Nanobody design against a Hyphomicrobiales response regulator domain-containing protein

A tryptophan on a helix, in reach of the nanobody's CDR3 loop, is the landmark of this site on a response regulator domain-containing protein from Hyphomicrobiales. All structures and binding outcomes here come from a prediction model, with nothing measured at the bench.

Target sequence: MERPRINGASRTEISPDLSSRERECILWVARGKSSWDIGHILGISDNTVNFHIKNAMRKLEVSSRTVAAVKALNSGIIEL

Starting nanobody: QVQLVESGGGVVQAGGSLRLSCAASGSTSGIRSMAWYRQAPGNVRRLVAAINTENGYINYEDSVRGRFTISRDNAENTVSLQMNSLKPEDTAIYYCNVPQYSPSGLSINESWGQGTQVTVSS

This is the structural model for those sequences.
Amino acid sequence: MERPRINGASRTEISPDLSSRERECILWVARGKSSWDIGHILGISDNTVNFHIKNAMRKLEVSSRTVAAVKALNSGIIEL
Amino acid sequence: QVQLVESGGGVVQAGGSLRLSCAASGSTSGIRSMAWYRQAPGNVRRLVAAINTENGYINYEDSVRGRFTISRDNAENTVSLQMNSLKPEDTAIYYCNVPQYSPSGLSINESWGQGTQVTVSS
């Protein structure tokens, strides 16, 4: 008799560990800002903003910046 | 709660100059940048120029680079936009924008001015 999987017991949600810059970028994405706009707010290039957003998307396991913002809001990583 | 007061808009001939000013007052802690956006009729509001308040990093839209200069007055939370060599395509409502973090750092707020009209005639 074999029980290789855990059923129903693993309901603990593990929030992704975004860096400060990743969280900041996603916060402004949630406000509808472009990478160009975010760059001026953070004092960095839009290429650097895009790098942070891609890393946040990877950590959140999503394929768009809009879904990343929604997931971060739902997880409590950011607030509006 | 930041209040923004804009000034300096008007009507000018092509090739002329205008200087816009925006003063921020109220709860000015947490201000991250001071920026100018513009909106021509039928278009979305777009960033024109911005200056980061912590490191002085400046961004310009490509179409205004070399013609417009953003500057910030020390100690007064005032941003100015010197607009030289104006073209009819620069005709728009210009808005001052100030983003800032909440005290918690988990949310943001941004303030917009009421806008000032710039009209460049041929």

Numbering runs sequentially along each chain, with no antibody scheme. The tryptophan is target W28. At the start, CDR3 covers it and reaches target E24, K33 and E79, while CDR1, CDR2 and the framework gather around the target's stretch from W36 to I44. Each round mutates the nanobody and is compared with the parent sequence, the leading design at that point.

1. Y101R in CDR3 is predicted to be helpful, and it enters the parent sequence. The tyrosine lies against target E24 and W28. Arginine gives up W28 but stays against E24 and forms a salt bridge with it. Pairing with that acid probably outweighs the lost aromatic contact.

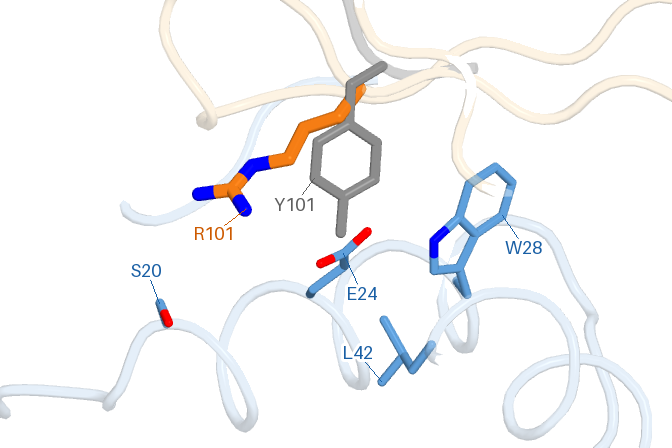
Y101R with target S20, E24, W28 and L42, showing the old side chain in gray, the new one in orange and target residues in blue. The close-ups each come from a single predicted structure, whose polar contacts are dashed; a bond that most other predictions lack is treated as absent in the text.

2. P99L in CDR3 is computed to be strongly unfavorable and is dropped. Proline nestles against target W28 and I41, whereas with leucine the model cannot place the nanobody reliably. Leucine is also hydrophobic, so the position may depend on proline's compact ring or its restraint of the backbone.

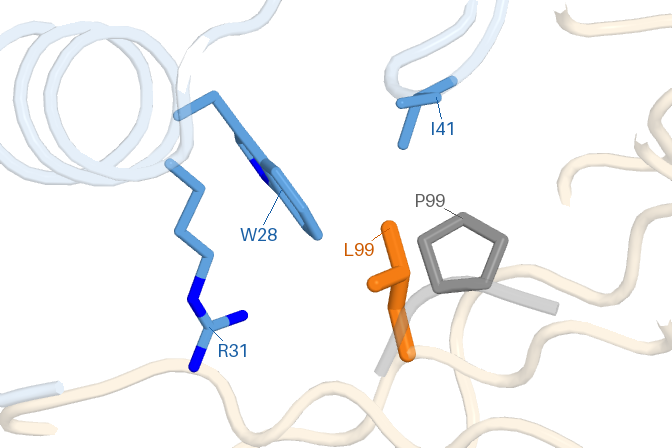
P99L beside target W28, R31 and I41.

3. R32K in CDR1 with S107D in CDR3 is expected to hurt, and neither is kept. Binder R32 bridges to target E24 and touches I41, though it lies near the like-charged R21, and binder S107 rests on target E79. Neither replacement holds a consistent contact, and binder Y37 and N52 lose hydrogen bonds to target H40. Aspartate may be repelled by E79, but the two effects cannot be separated.

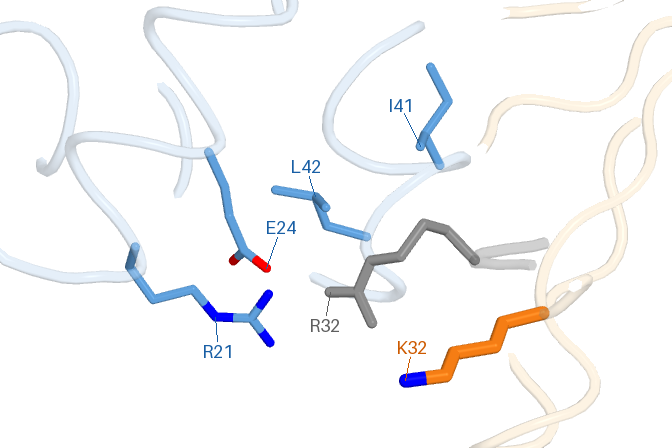
R32K with target R21, E24, I41 and L42.

4. With P99S, the nanobody is much less likely to bind, by the model, so proline stays. No dependable complex emerges. Serine is small, which suggests that fitting the space beside target W28 and I41 is not enough without the ring's nonpolar surface or stiffness.

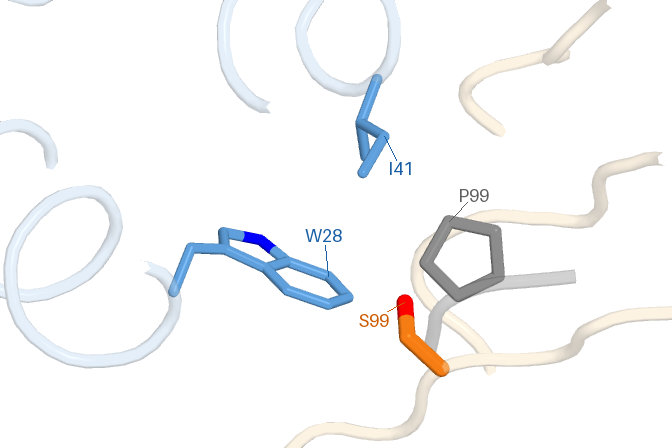
P99S next to target W28 and I41.

5. P99D is predicted to be very harmful and is also discarded. The binding arrangement is again uncertain. A carboxylate is a poor partner for target W28 and I41, but since nonpolar, polar and charged replacements all fare badly, the likeliest common cause is the loss of proline itself.

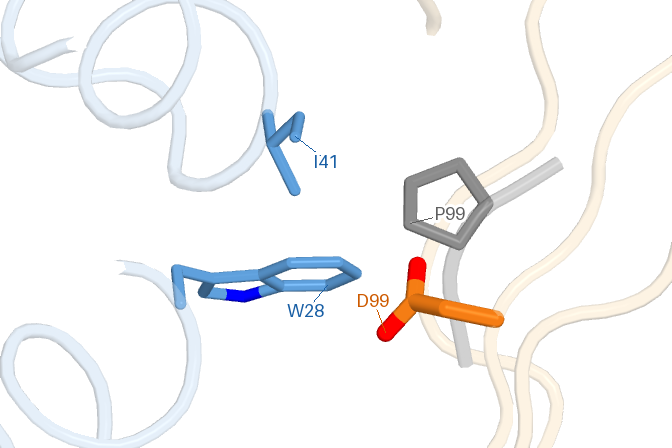
P99D next to target W28 and I41.

6. E110K in CDR3 is expected to hurt badly, and the parent sequence is unchanged. The glutamate forms a salt bridge with target K33, and the lysine variant has no reliable placement. Reversing the charge presumably turns that attraction into repulsion.

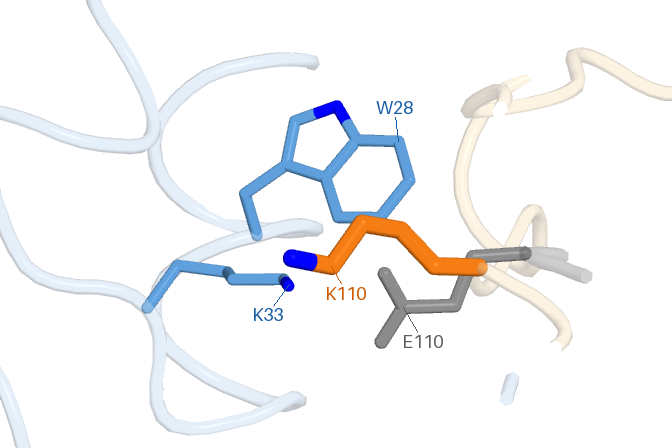
E110K, overlaid on the parent's pose, with target W28 and K33.

7. R32Q in CDR1 with N109S in CDR3 is computed to be favorable, and both are carried forward. Glutamine gives up the salt bridge to target E24, keeps the I41 contact and adds one with W28. It also removes a positive charge near target R21, which may be a relief with binder R101 already serving E24. At binder position 109, asparagine only grazes target W28 and R31, and serine grazes W28 alone. The gain belongs to the pair, as neither mutation is tested singly.

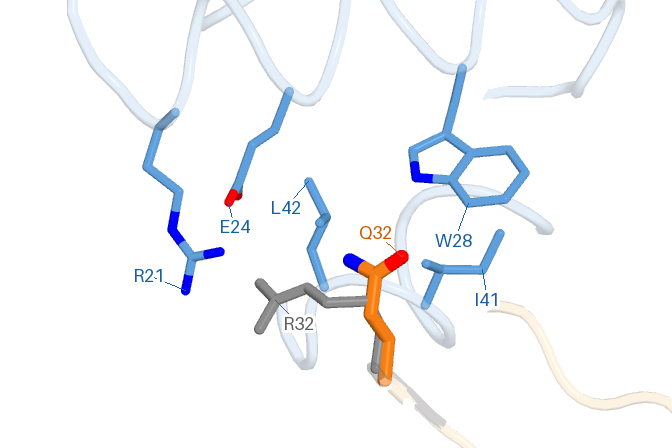
R32Q with target R21, E24, W28, I41 and L42.

8. N59D in CDR2 is predicted to be harmful and is not retained. Both side chains sit against target H40, but binder Y37, in the framework, loses its hydrogen bonds to target D37 and H40. The added negative charge may unsettle this polar cluster, which already contains an acid.

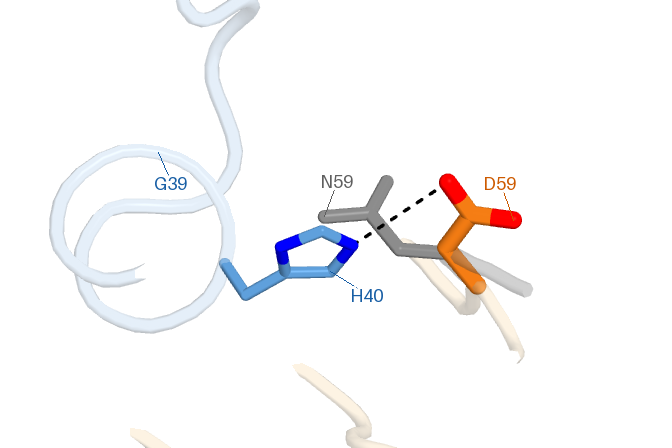
N59D beside target G39 and H40.

9. E110Q makes the nanobody far less likely to bind, by the model, so glutamate stays. Glutamine touches target W28 and hydrogen bonds to K33, but cannot form the salt bridge. Binder Y37 also loses its hydrogen bonds to target D37 and H40, and new CDR1 contacts with E24 and I41 do not compensate. Since the shape hardly changes, the negative charge appears to be what matters.

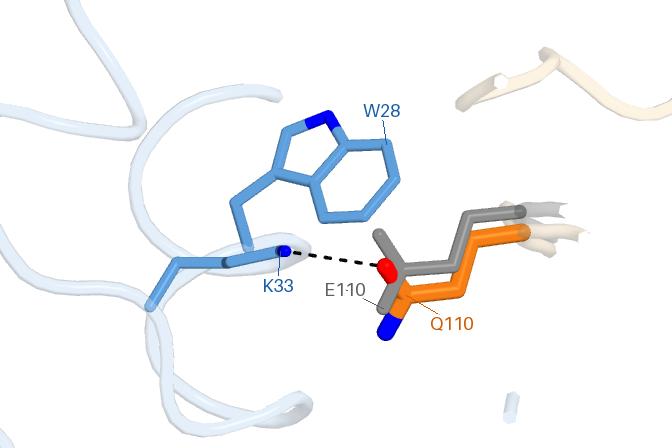
E110Q with target W28 and K33.

10. S33F with A35Y, both in CDR1, is computed to be highly unfavorable, and both are dropped. Binder S33 lies against target H40 and hydrogen bonds to it, while A35 just brushes the same residue. With the aromatic rings in place, the model settles on no clear complex. Crowding around H40 is plausible, though either mutation could be responsible.

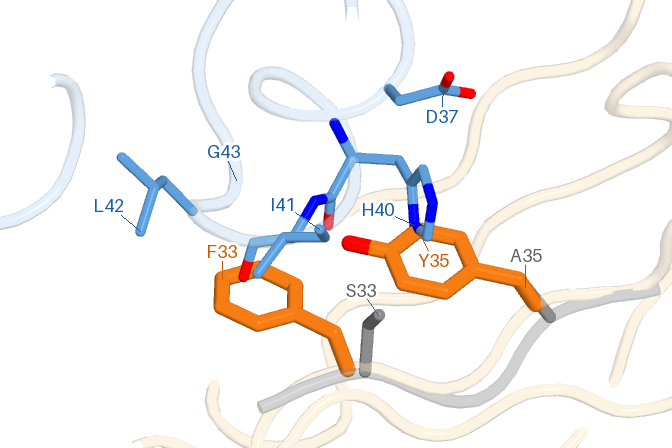
S33F and A35Y, overlaid on the parent's pose, with target D37, H40, I41, L42 and G43.

11. I108V in CDR3 is expected to help, and it joins the parent sequence. Valine keeps the contacts with target L27 and W28 and the backbone hydrogen bond to R31, losing only the packing against R31. The shorter branched side chain may seat more easily, but the contacts alone do not explain the gain.

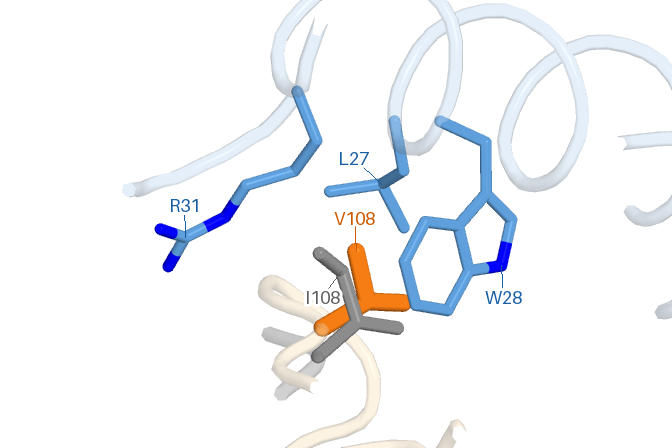
I108V against target L27, W28 and R31.

12. A50D in CDR2 is predicted to be severely harmful and is left out. Alanine makes only a glancing contact with target H40, yet the aspartate variant cannot be docked with any certainty. There may be little room here for a larger, charged group that needs water around it.

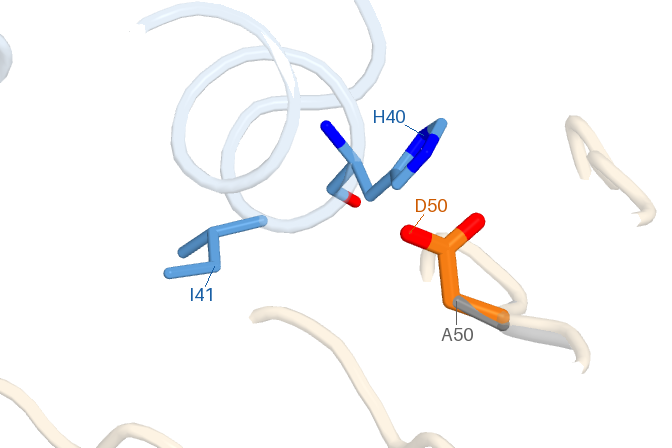
A50D, overlaid on the parent's pose, near target H40 and I41.

13. S107K in CDR3 is expected to hurt a great deal, so serine remains. Serine rests against target E79, while lysine finds no lasting partner despite its complementary charge. A nearby acid does not guarantee a salt bridge, and a small side chain may simply fit this stretch better.

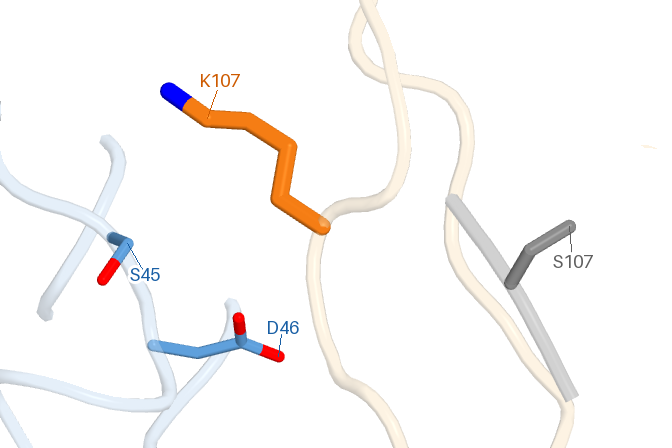
S107K, with the parent overlaid on the variant's pose, near target S45 and D46.

14. L106K in CDR3 is predicted to be harmless but no improvement, and the parent sequence keeps leucine. Either residue lies against target E79 and shares a backbone-to-backbone hydrogen bond with it. That bond needs no particular side chain, which probably explains the tolerance.

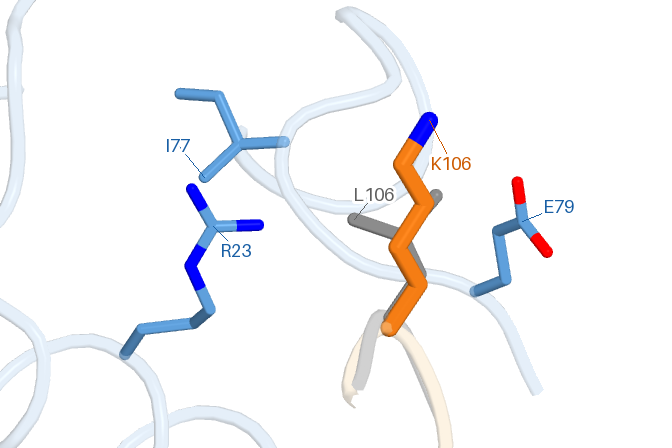
L106K with target R23, I77 and E79.

15. S107R with V108I, both in CDR3, is computed to be unfavorable, and neither is adopted. Arginine touches target E79 as serine does, without gaining a salt bridge, and isoleucine regains its packing against target R31. Because V108I undoes the predicted gain of round 11, it may account for some or all of the decline, leaving arginine's share unclear.

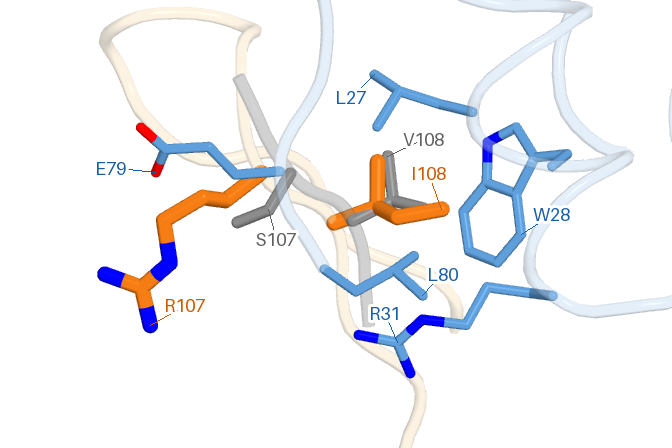
S107R and V108I with target L27, W28, R31, E79 and L80.

16. With Q32I in CDR1 and E110M in CDR3, the nanobody is much less likely to bind, by the model, and both are discarded. In the parent sequence, binder Q32 hydrogen bonds to target W28 and touches I41, while E110 lies against W28 and bridges to K33. The nonpolar replacements can make neither polar interaction, and no trustworthy complex results. Rounds 6 and 9 suggest that losing the glutamate could suffice, so little can be said about I32.

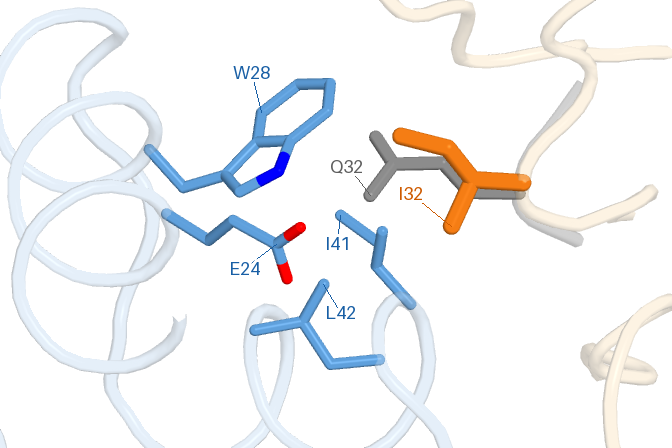
Q32I with target E24, W28, I41 and L42.

17. R101N in CDR3 is predicted to be very harmful, and arginine stays. Arginine forms its salt bridge with target E24 despite the nearby R21, whereas asparagine only skims W28. The nanobody shifts: binder S33 gains hydrogen bonds to target H40, but Q32 loses its hold on W28 and I41, and P99 leaves W28. The long, charged side chain seems to help anchor the whole arrangement.

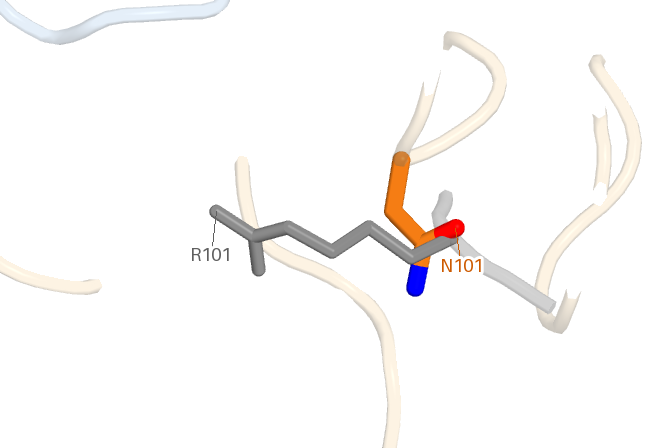
R101N, with the parent overlaid on the variant's pose and no target residue close enough to draw.

The best design overall is the one from round 11, carrying R32Q, Y101R, I108V and N109S. It is computed to be far more favorable than the start, although the model is only moderately confident of its interface.

Final nanobody: QVQLVESGGGVVQAGGSLRLSCAASGSTSGIQSMAWYRQAPGNVRRLVAAINTENGYINYEDSVRGRFTISRDNAENTVSLQMNSLKPEDTAIYYCNVPQRSPSGLSVSESWGQGTQVTVSS

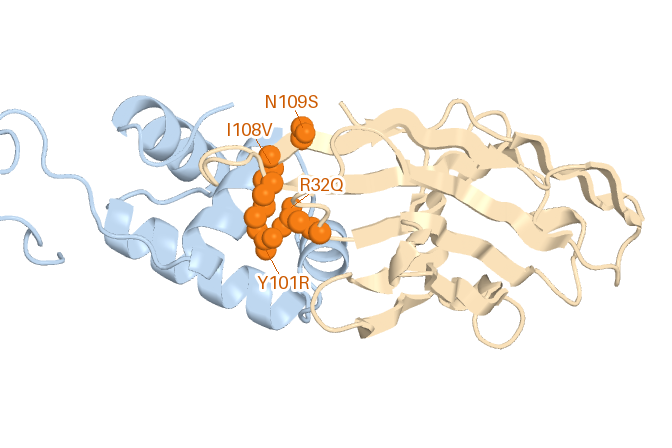
The final complex, with the target in pale blue, the nanobody in pale orange and the side chains that differ from the start as orange spheres.

The predictions favor a binder that covers target W28 with compact side chains and pairs the charges on either side. That means proline at binder position 99 against W28 and I41, valine at 108 against L27 and W28, arginine at 101 for target E24, and glutamate at 110 for target K33. Neutral glutamine at 32, tested together with serine at 109, also suits the surface around W28. Along target E79, the backbone of binder 106 supplies a hydrogen bond with either leucine or lysine, while serine is preferred at 107.

Across the rest of the modelled interface, binder Y37 hydrogen bonds to target D37, N59 to H40, and N52 and N55 to the backbone from I41 to G43. The predictions argue against acids at binder 50 or 59, paired aromatic rings at 33 and 35, lysine at 107, replacing P99, and removing the charge at 101 or 110.